User: The target is protein-L-isoaspartate O-methyltransferase from Mesangiospermae.

Target sequence: MERYWTGRGISSNKGLVEQLQNYGVIRSKKVAEVMEKLDRGLFVPEGAPAYVDSPMPIGHNATISAPHMHATCLELLEKKLQPGMHALDIGSGTGYLTACFAMMVGLQGRAVGVEHISELVADSVKNVQRSAAAPLLKEGALSLHVGGMVVNCCLTYAGLMYVLPQGEKTVTVVLENSAFGFMPPLVFLD

Starting minibinder: DAYRAFLIKLLQILIFLAKEVGDKDAVRRLKSHLRQAQAGDTGIDYSDIKALARRVVTSVFEKF

Modelled complex:
């Protein structure tokens, strides 16, 4: 954690998103809109430097990914995260990325987060309930679940997208780990 | 080799999901693919992996 240097003093969620746009990390209008609406400060511990582009500890030996990692994931998936689509987030943690997926696919779609640490799931529901994504949780387009998974490795994060139009299915996987970076998505097409 | 590391992680996640939904056939077949990927085998049946991924992910959405 302390190896990451974030010498920037961003003080607002809007300022953070504007920085990511200025650096070319966020390129699509939809991703910018979703990340502006979902205030990162609501998903990090009280007193944490929420708007620094760095991962943050969230308890239970887990972290929330850096804002640029969230943005990169959403940009990689943007063309698949269309209204009506289904998205699966394995290792949902704080609920931030799952909530982003839900806002991208909307009330006609579905975003499901799965996390094996039950206390993190409970916290993620509270985070989402106080955020702009609360209506999606209430209506069931966004849901967060405890998975009774036994995992021997520290791979706790993946974005899977499952597209359900007219019998065609696409699985797009974005993997993030606590060390660095994303692996390129592997898309399964018919 | 970044591709092989990615495939290994994907197979591990798919095996986890197959276990969650009780698809024992998918677990068995995905574990076989995982062993091939870990061994550096070049004869991996990607078509089968795609079919299993679709089946398993569909079952996850039905369960949750």
């Amino acid at each position: 954690m302390e190896r990451y240097w974030t010498g920037r003093g961003i003080s607002s969620n809007k300022g953070l998103v504007e920085q990511l746009q200025n650096y070319g990390v966020i390129r699509s209008k939809k991703v910018a809109e979703v990340m502006e609406k979902l205030d990162r400060g609501l998903f990090v511990p009280e007193g944490a430097p929420a708007y620094v582009d760095s991962p943050m500890p969230i308890g239970h030996n887990a972290t929330i990914s850096a804002p640029h990692m969230h943005a990169t994931c959403l940009e990689l998936l943007e063309k698949k995260l269309q209204p009506g689509m289904h998205a699966l987030d394995i290792g949902s943690g704080t609920g931030y990325l799952t909530a982003c997926f839900a806002m991208m696919v909307g009330l006609q779609g579905r975003a499901v987060g799965v996390e094996h640490i039950s206390e993190l799931v409970a916290d993620s529901v509270k985070n989402v309930q106080r955020s702009a994504a609360a209506p999606l949780l209430k209506e069931g387009a966004l849901s967060l679940h405890v998975g009774g998974m036994v995992v021997n490795c520290c791979l706790t994060y993946a974005g899977l997208m499952y597209v359900l139009p007219q019998g065609e299915k696409t699985v797009t996987v974005v993997l993030e780990n606590s060390a660095f970076g994303f692996m390129p998505p592997l898309v399964f097409l018919d | 080799d970044a591709y092989r590391a990615f495939l290994i992680k994907l197979l591990q996640i798919l095996i986890f999901l197959a276990k969650e939904v009780g698809d024992k056939d998918a677990v068995r077949r995905l574990k076989s693919h995982l062993r091939q990927a870990q061994a550096g085998d070049t004869g991996i049946d990607y078509s089968d992996i795609k079919a299993l991924a679709r089946r398993v992910v569909t079952s996850v959405f039905e369960k949750f």

Advisor: Every structure here, and every gain, loss or tie in binding, is computed rather than measured.

User: I only have budget for variants predicted to improve binding. Does the binder with K9→E and F64→D qualify?

Advisor: It doesn't; predicted binding drops sharply. In the starting binder, K9 rests against target L155 and L175, while F64 lies on target V112, V114 and H145 and hydrogen-bonds through its backbone to target R110. The variant cannot be placed reliably. Acidic side chains probably suit these largely nonpolar patches poorly.

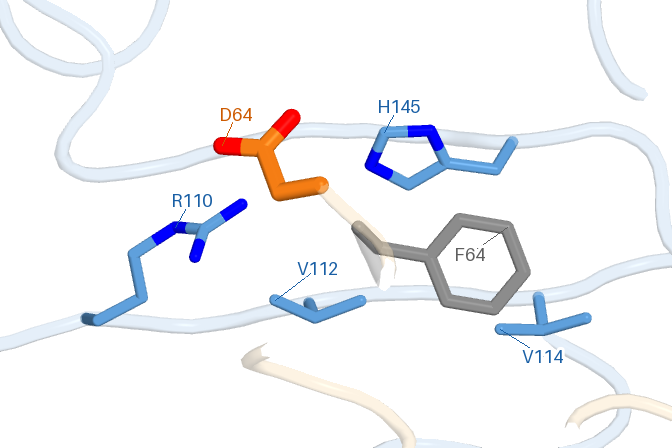
F64→D overlaid on the parent's pose near target R110, V112, V114 and H145, with the old side chain gray, the new one orange and target residues blue. Dashes in these pictures mark polar contacts in a single prediction; the discussion ignores those that don't recur across predictions.

User: Will F6→V with K9→L let the binder engage the target more strongly?

Advisor: No, it is expected to engage less strongly. F6 spans target V173, L175 and L186, whereas valine reaches only L186. L9 keeps target L175 but loses L155. Both replacements are hydrophobic, so the problem may be reach.

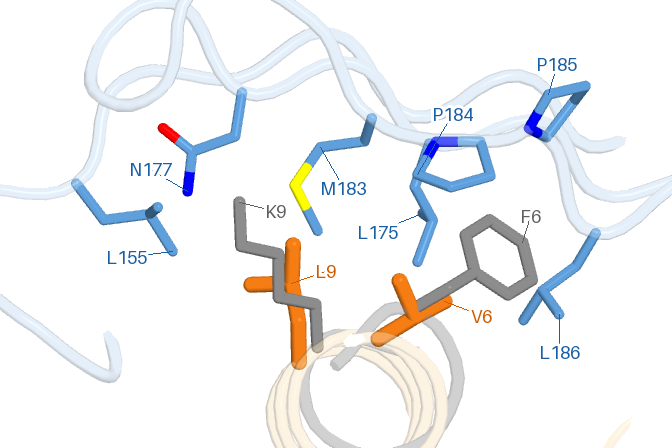
F6→V and K9→L near target L155, L175 and L186.

User: Tell me whether A2→Y with T58→E affects binding.

Advisor: It seems to: predicted binding improves, and this variant becomes the parent. A2 has no stable contact, but tyrosine reaches target M183. Binder position 58 only grazes target K169 before and after. An aromatic ring against methionine is a plausible gain, though neither mutation is tested alone.

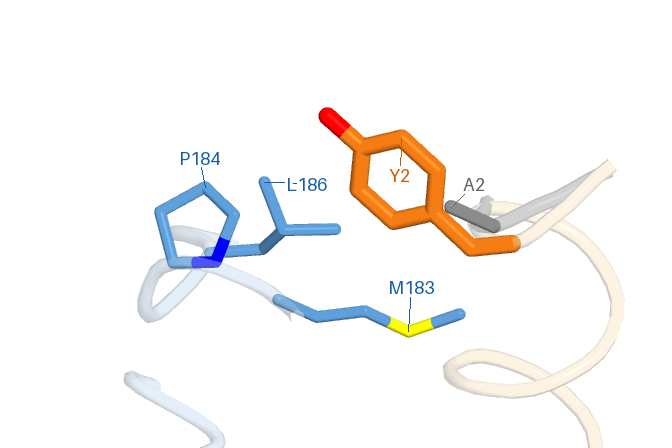
A2→Y near target M183, P184 and L186, with the old binder overlaid on the new pose.

User: Does F16→Q with F64→Q earn a place in my budget?

Advisor: It doesn't; modelled binding falls steeply. The parent's F16 lies against target G147 and G148, and its F64 against target V112, V114 and H145. No dependable binding arrangement emerges with the glutamines, perhaps because flexible amides cannot replace the flat nonpolar rings.

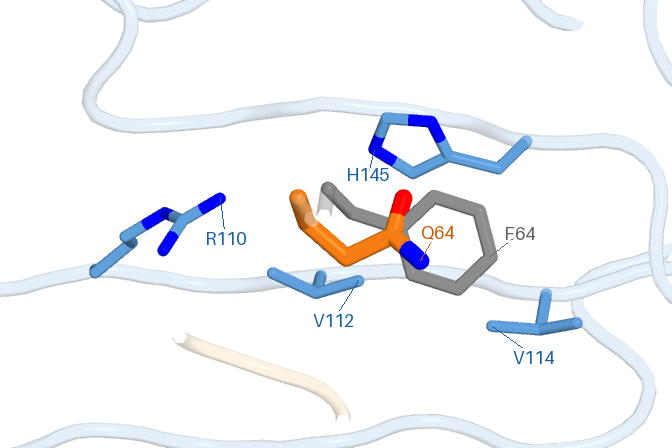
F64→Q near target R110, V112, V114 and H145.

User: Will F16→H with V57→W make the binder hold more strongly?

Advisor: No, far less strongly, by prediction. H16 touches target M149 instead of the glycines. V57 contacts target L88, and tryptophan adds A87 and V171, but binder R54 loses its hydrogen bond to the backbone of target K169. The bulky ring may unsettle helix 3, although histidine could share the blame.

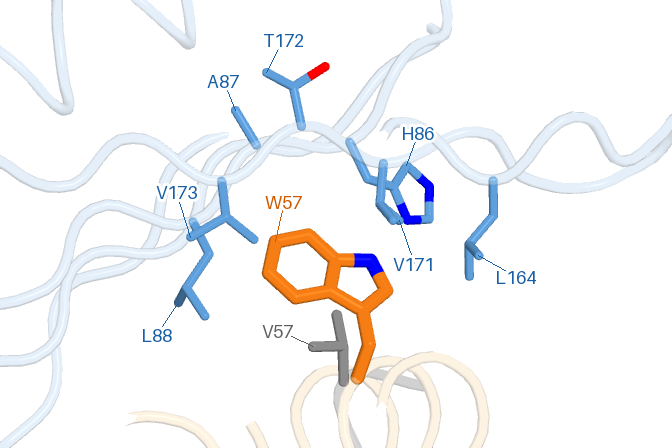
V57→W near target A87, L88, L164 and V171.

User: Tell me whether E58→F with F64→R changes binding.

Advisor: It seems to: predicted binding weakens greatly, and the variant's placement is uncertain. E58 only brushes target K169, while F64 covers target V112, V114 and H145. Acidic, neutral and basic replacements of F64 all accompany large losses, suggesting that the ring matters, though each comes with a second mutation.

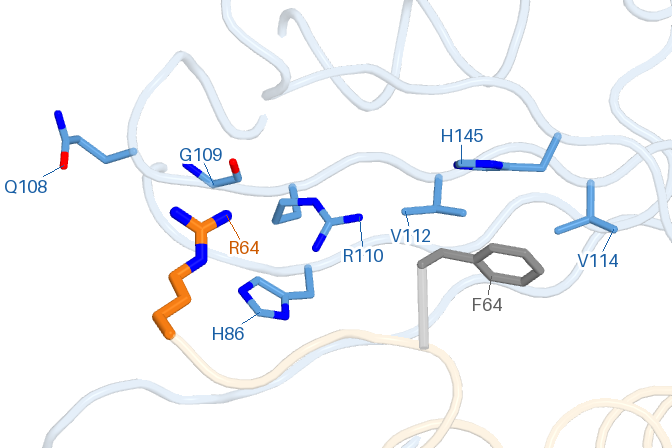
F64→R overlaid on the parent's pose near target R110, V112, V114 and H145.

User: Does Y3→R with R54→V qualify for my budget?

Advisor: It qualifies; computed binding goes up, making this the new parent. Binder position 3 stays marginal, with arginine skimming target L186 and F188. R54 touches target V171 and hydrogen-bonds to the K169 backbone; valine gives up that bond and nestles against K169, T170 and V171. Binder L7 also gains target F188, and binder V57 gains target L164. The compact valine may let the helices settle closer.

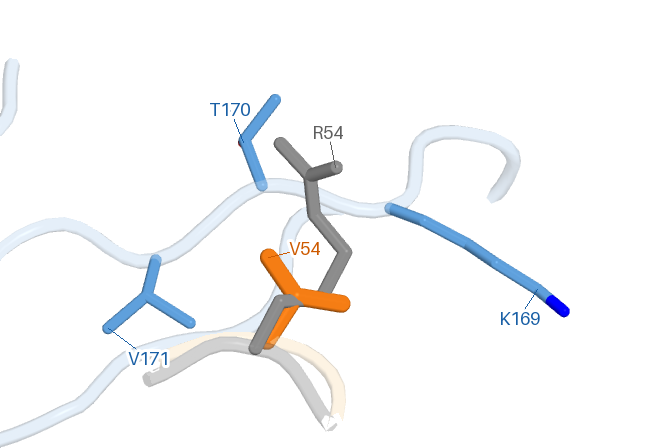
R54→V near target K169, T170 and V171.

User: Will S32→K with K50→E strengthen engagement?

Advisor: No, predicted engagement is weaker. Binder position 32 makes no lasting contact either way. K50 leans on target L189, and glutamate adds F188. Yet binder L7 loses target F188, and binder L10 and I49 lose target L189. Those nonpolar losses may outweigh new contacts made by binder F6 and F64.

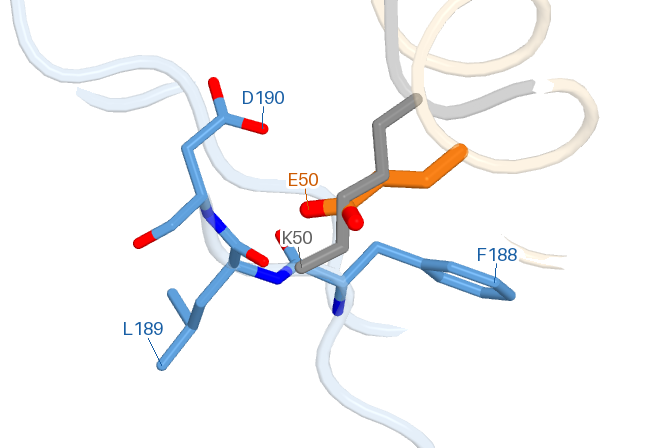
K50→E near target F188, L189 and D190.

User: Tell me whether F6→L with K50→M affects binding.

Advisor: It seems to: modelled binding weakens. F6 reaches target L175, N177, M183 and L186, while leucine keeps only L175 and L186. M50 preserves lysine's contact with target L189, but binder I49 loses its own. As with valine, a smaller residue at position 6 may leave the patch underfilled.

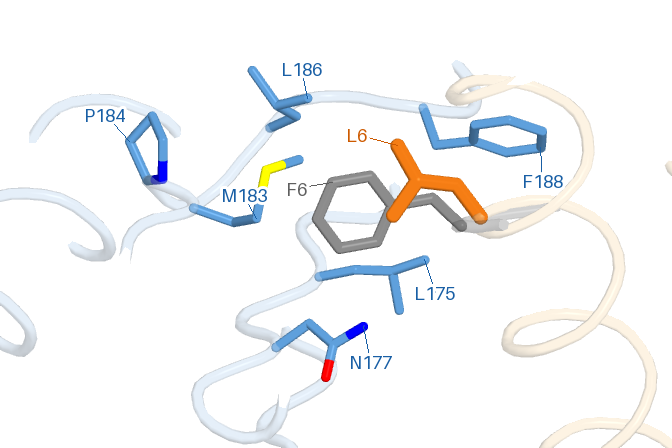
F6→L near target L175, N177, M183 and L186.

User: Is E20→T with Y46→L worth my budget?

Advisor: It isn't; predicted binding is flat, so the parent stays. Threonine keeps glutamate's hydrogen bond to the backbone of target G148 and also touches G147. Neither residue at binder position 46 has a steady partner. The binder shifts: its K9 bonds to the backbone of target E176 and its F16 gains target I90 and H116, while its L7 and L10 lose contacts. These changes may cancel.

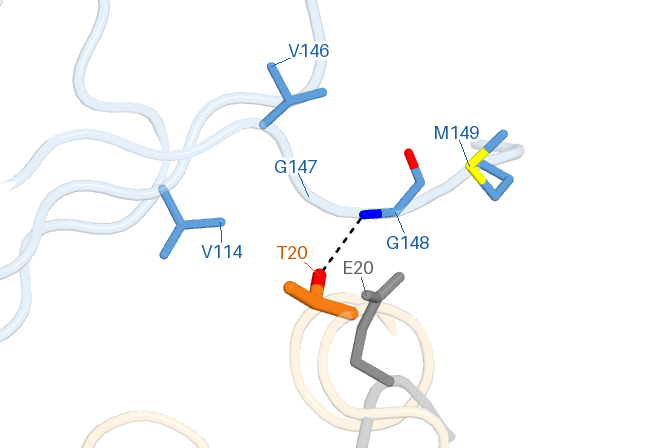
E20→T near target G147, G148 and M149.

User: Will F16→M with E58→S let the binder engage more strongly?

Advisor: No, about as strongly in the prediction, and the parent is kept. F16 touches target G147 and M149, whereas methionine meets G148. In this parent E58 forms a salt bridge with target K169, which serine loses. That bridge apparently adds little, unless methionine compensates.

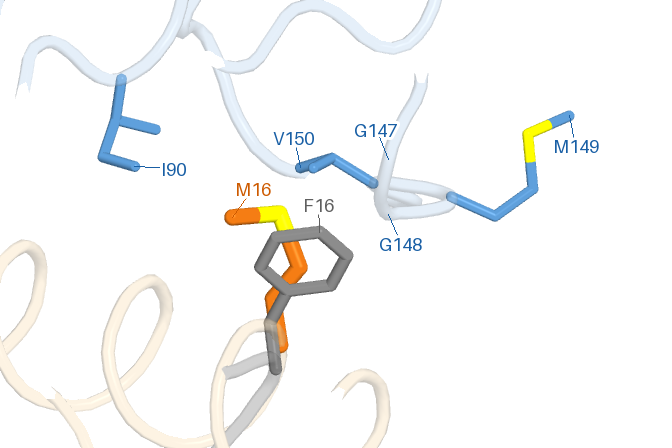
F16→M near target G147, G148 and M149.

User: Tell me whether R3→F with L10→H alters binding.

Advisor: It seems to: computed binding weakens. F3 sits against target F188, which arginine only skims. But L10 contacts target L160, V173, F188 and L189, and histidine retains only V173. Binder I49 and V57 lose contacts too. A polar ring probably fits this hydrophobic cluster poorly.

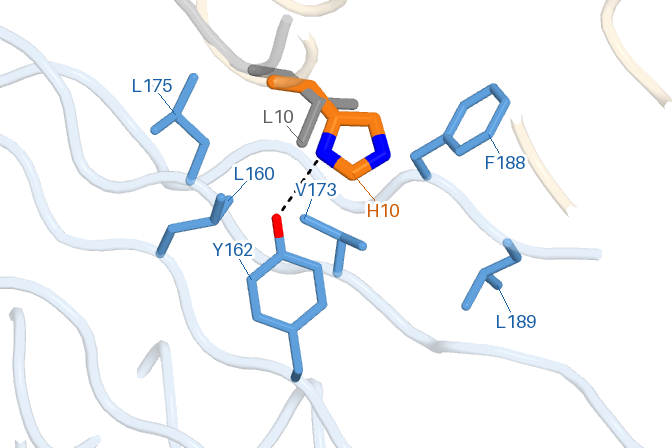
L10→H near target L160, V173, F188 and L189.

User: Does K9→L with I13→Y meet my budget rule?

Advisor: It doesn't; predicted binding goes down. K9 lies along target Y157 and hydrogen-bonds to the T156 backbone, while leucine does neither. I13 touches target I90, Y157 and L160, but tyrosine keeps only I90. Losing lysine's bond, isoleucine's compact fit or both could explain the decline.

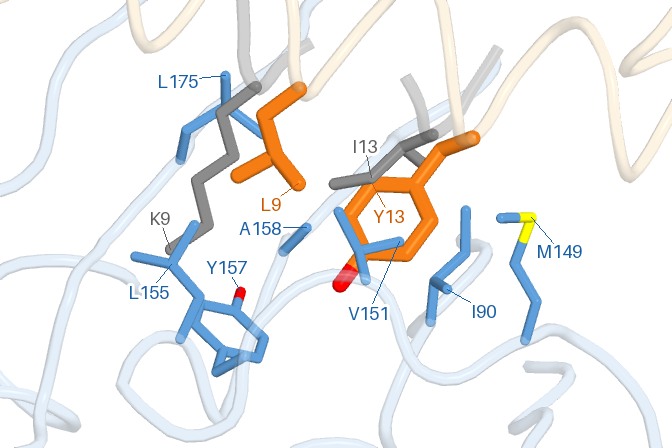
I13→Y and K9→L near target I90, Y157 and L175.

User: Will Y46→V with F61→Y give stronger engagement?

Advisor: No, it is expected to be much weaker. Binder position 46 still lacks a stable contact. F61 sits among target H86, A87, L88, R110 and V112. Tyrosine stays there and adds hydrogen bonds to the target backbone, but binder I13, I49 and V57 lose target L160, L189 and Y162, respectively. Accommodating the hydroxyl may disturb packing across the interface.

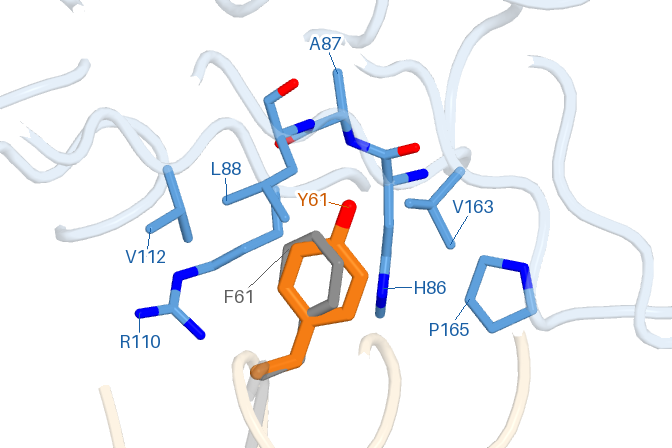
F61→Y near target H86, A87, L88, R110 and V112.

User: Tell me whether R3→E with V54→R affects binding.

Advisor: It seems to: predicted binding weakens. E3 loses arginine's faint contact with target L186 and F188. R54 keeps target K169 but not T170 or V171. The binder shifts, its I13 losing target L160 and its V57 losing target L164. This again points to valine at 54, though position 3 changes in both comparisons.

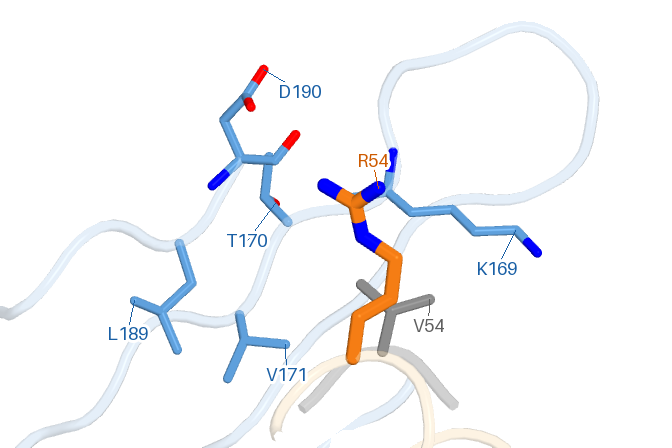
V54→R near target K169, T170 and V171.

User: Which design comes out best?

Advisor: The one carrying A2→Y, Y3→R, R54→V and T58→E. It is predicted to bind far better than the start, with a confidently modelled interface.

Its sequence: DYRRAFLIKLLQILIFLAKEVGDKDAVRRLKSHLRQAQAGDTGIDYSDIKALAVRVVESVFEKF

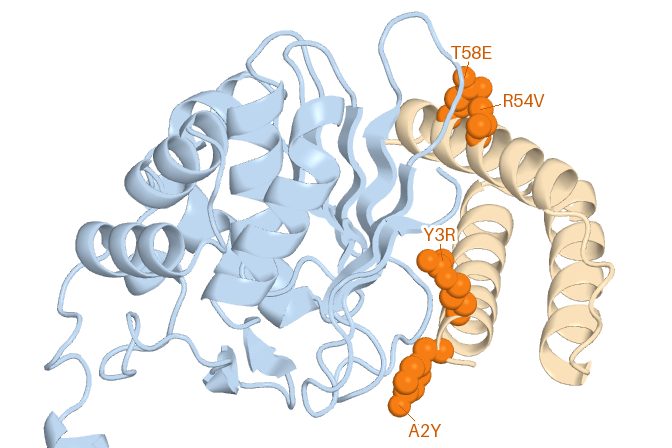
The final complex, with the target pale blue, the binder pale orange and side chains that differ from the start as orange spheres.

User: What does this target want from a binder?

Advisor: The predictions favor well-fitted hydrophobic side chains on helices 1 and 3, although paired mutations leave individual roles inferred. On helix 1, that means Y2 and F6 around target M183, L10 among target L160, V173, F188 and L189, and I13 against target I90 and Y157. Binder K9 and E20 add hydrogen bonds to the target backbone.

On helix 3 and the tail, they favor compact V54 and V57 by target V171 and L164, K50 beside target L189, and F61 and F64 over the target strands bearing L88, V112 and H145.

Methionine at binder position 16, threonine at 20, leucine at 46 and serine at 58 appear tolerated. The predictions argue against shrinking F6, enlarging I13, V54 or V57, putting polar residues at 10 or 64, and adding a hydroxyl to F61, even when it brings new hydrogen bonds.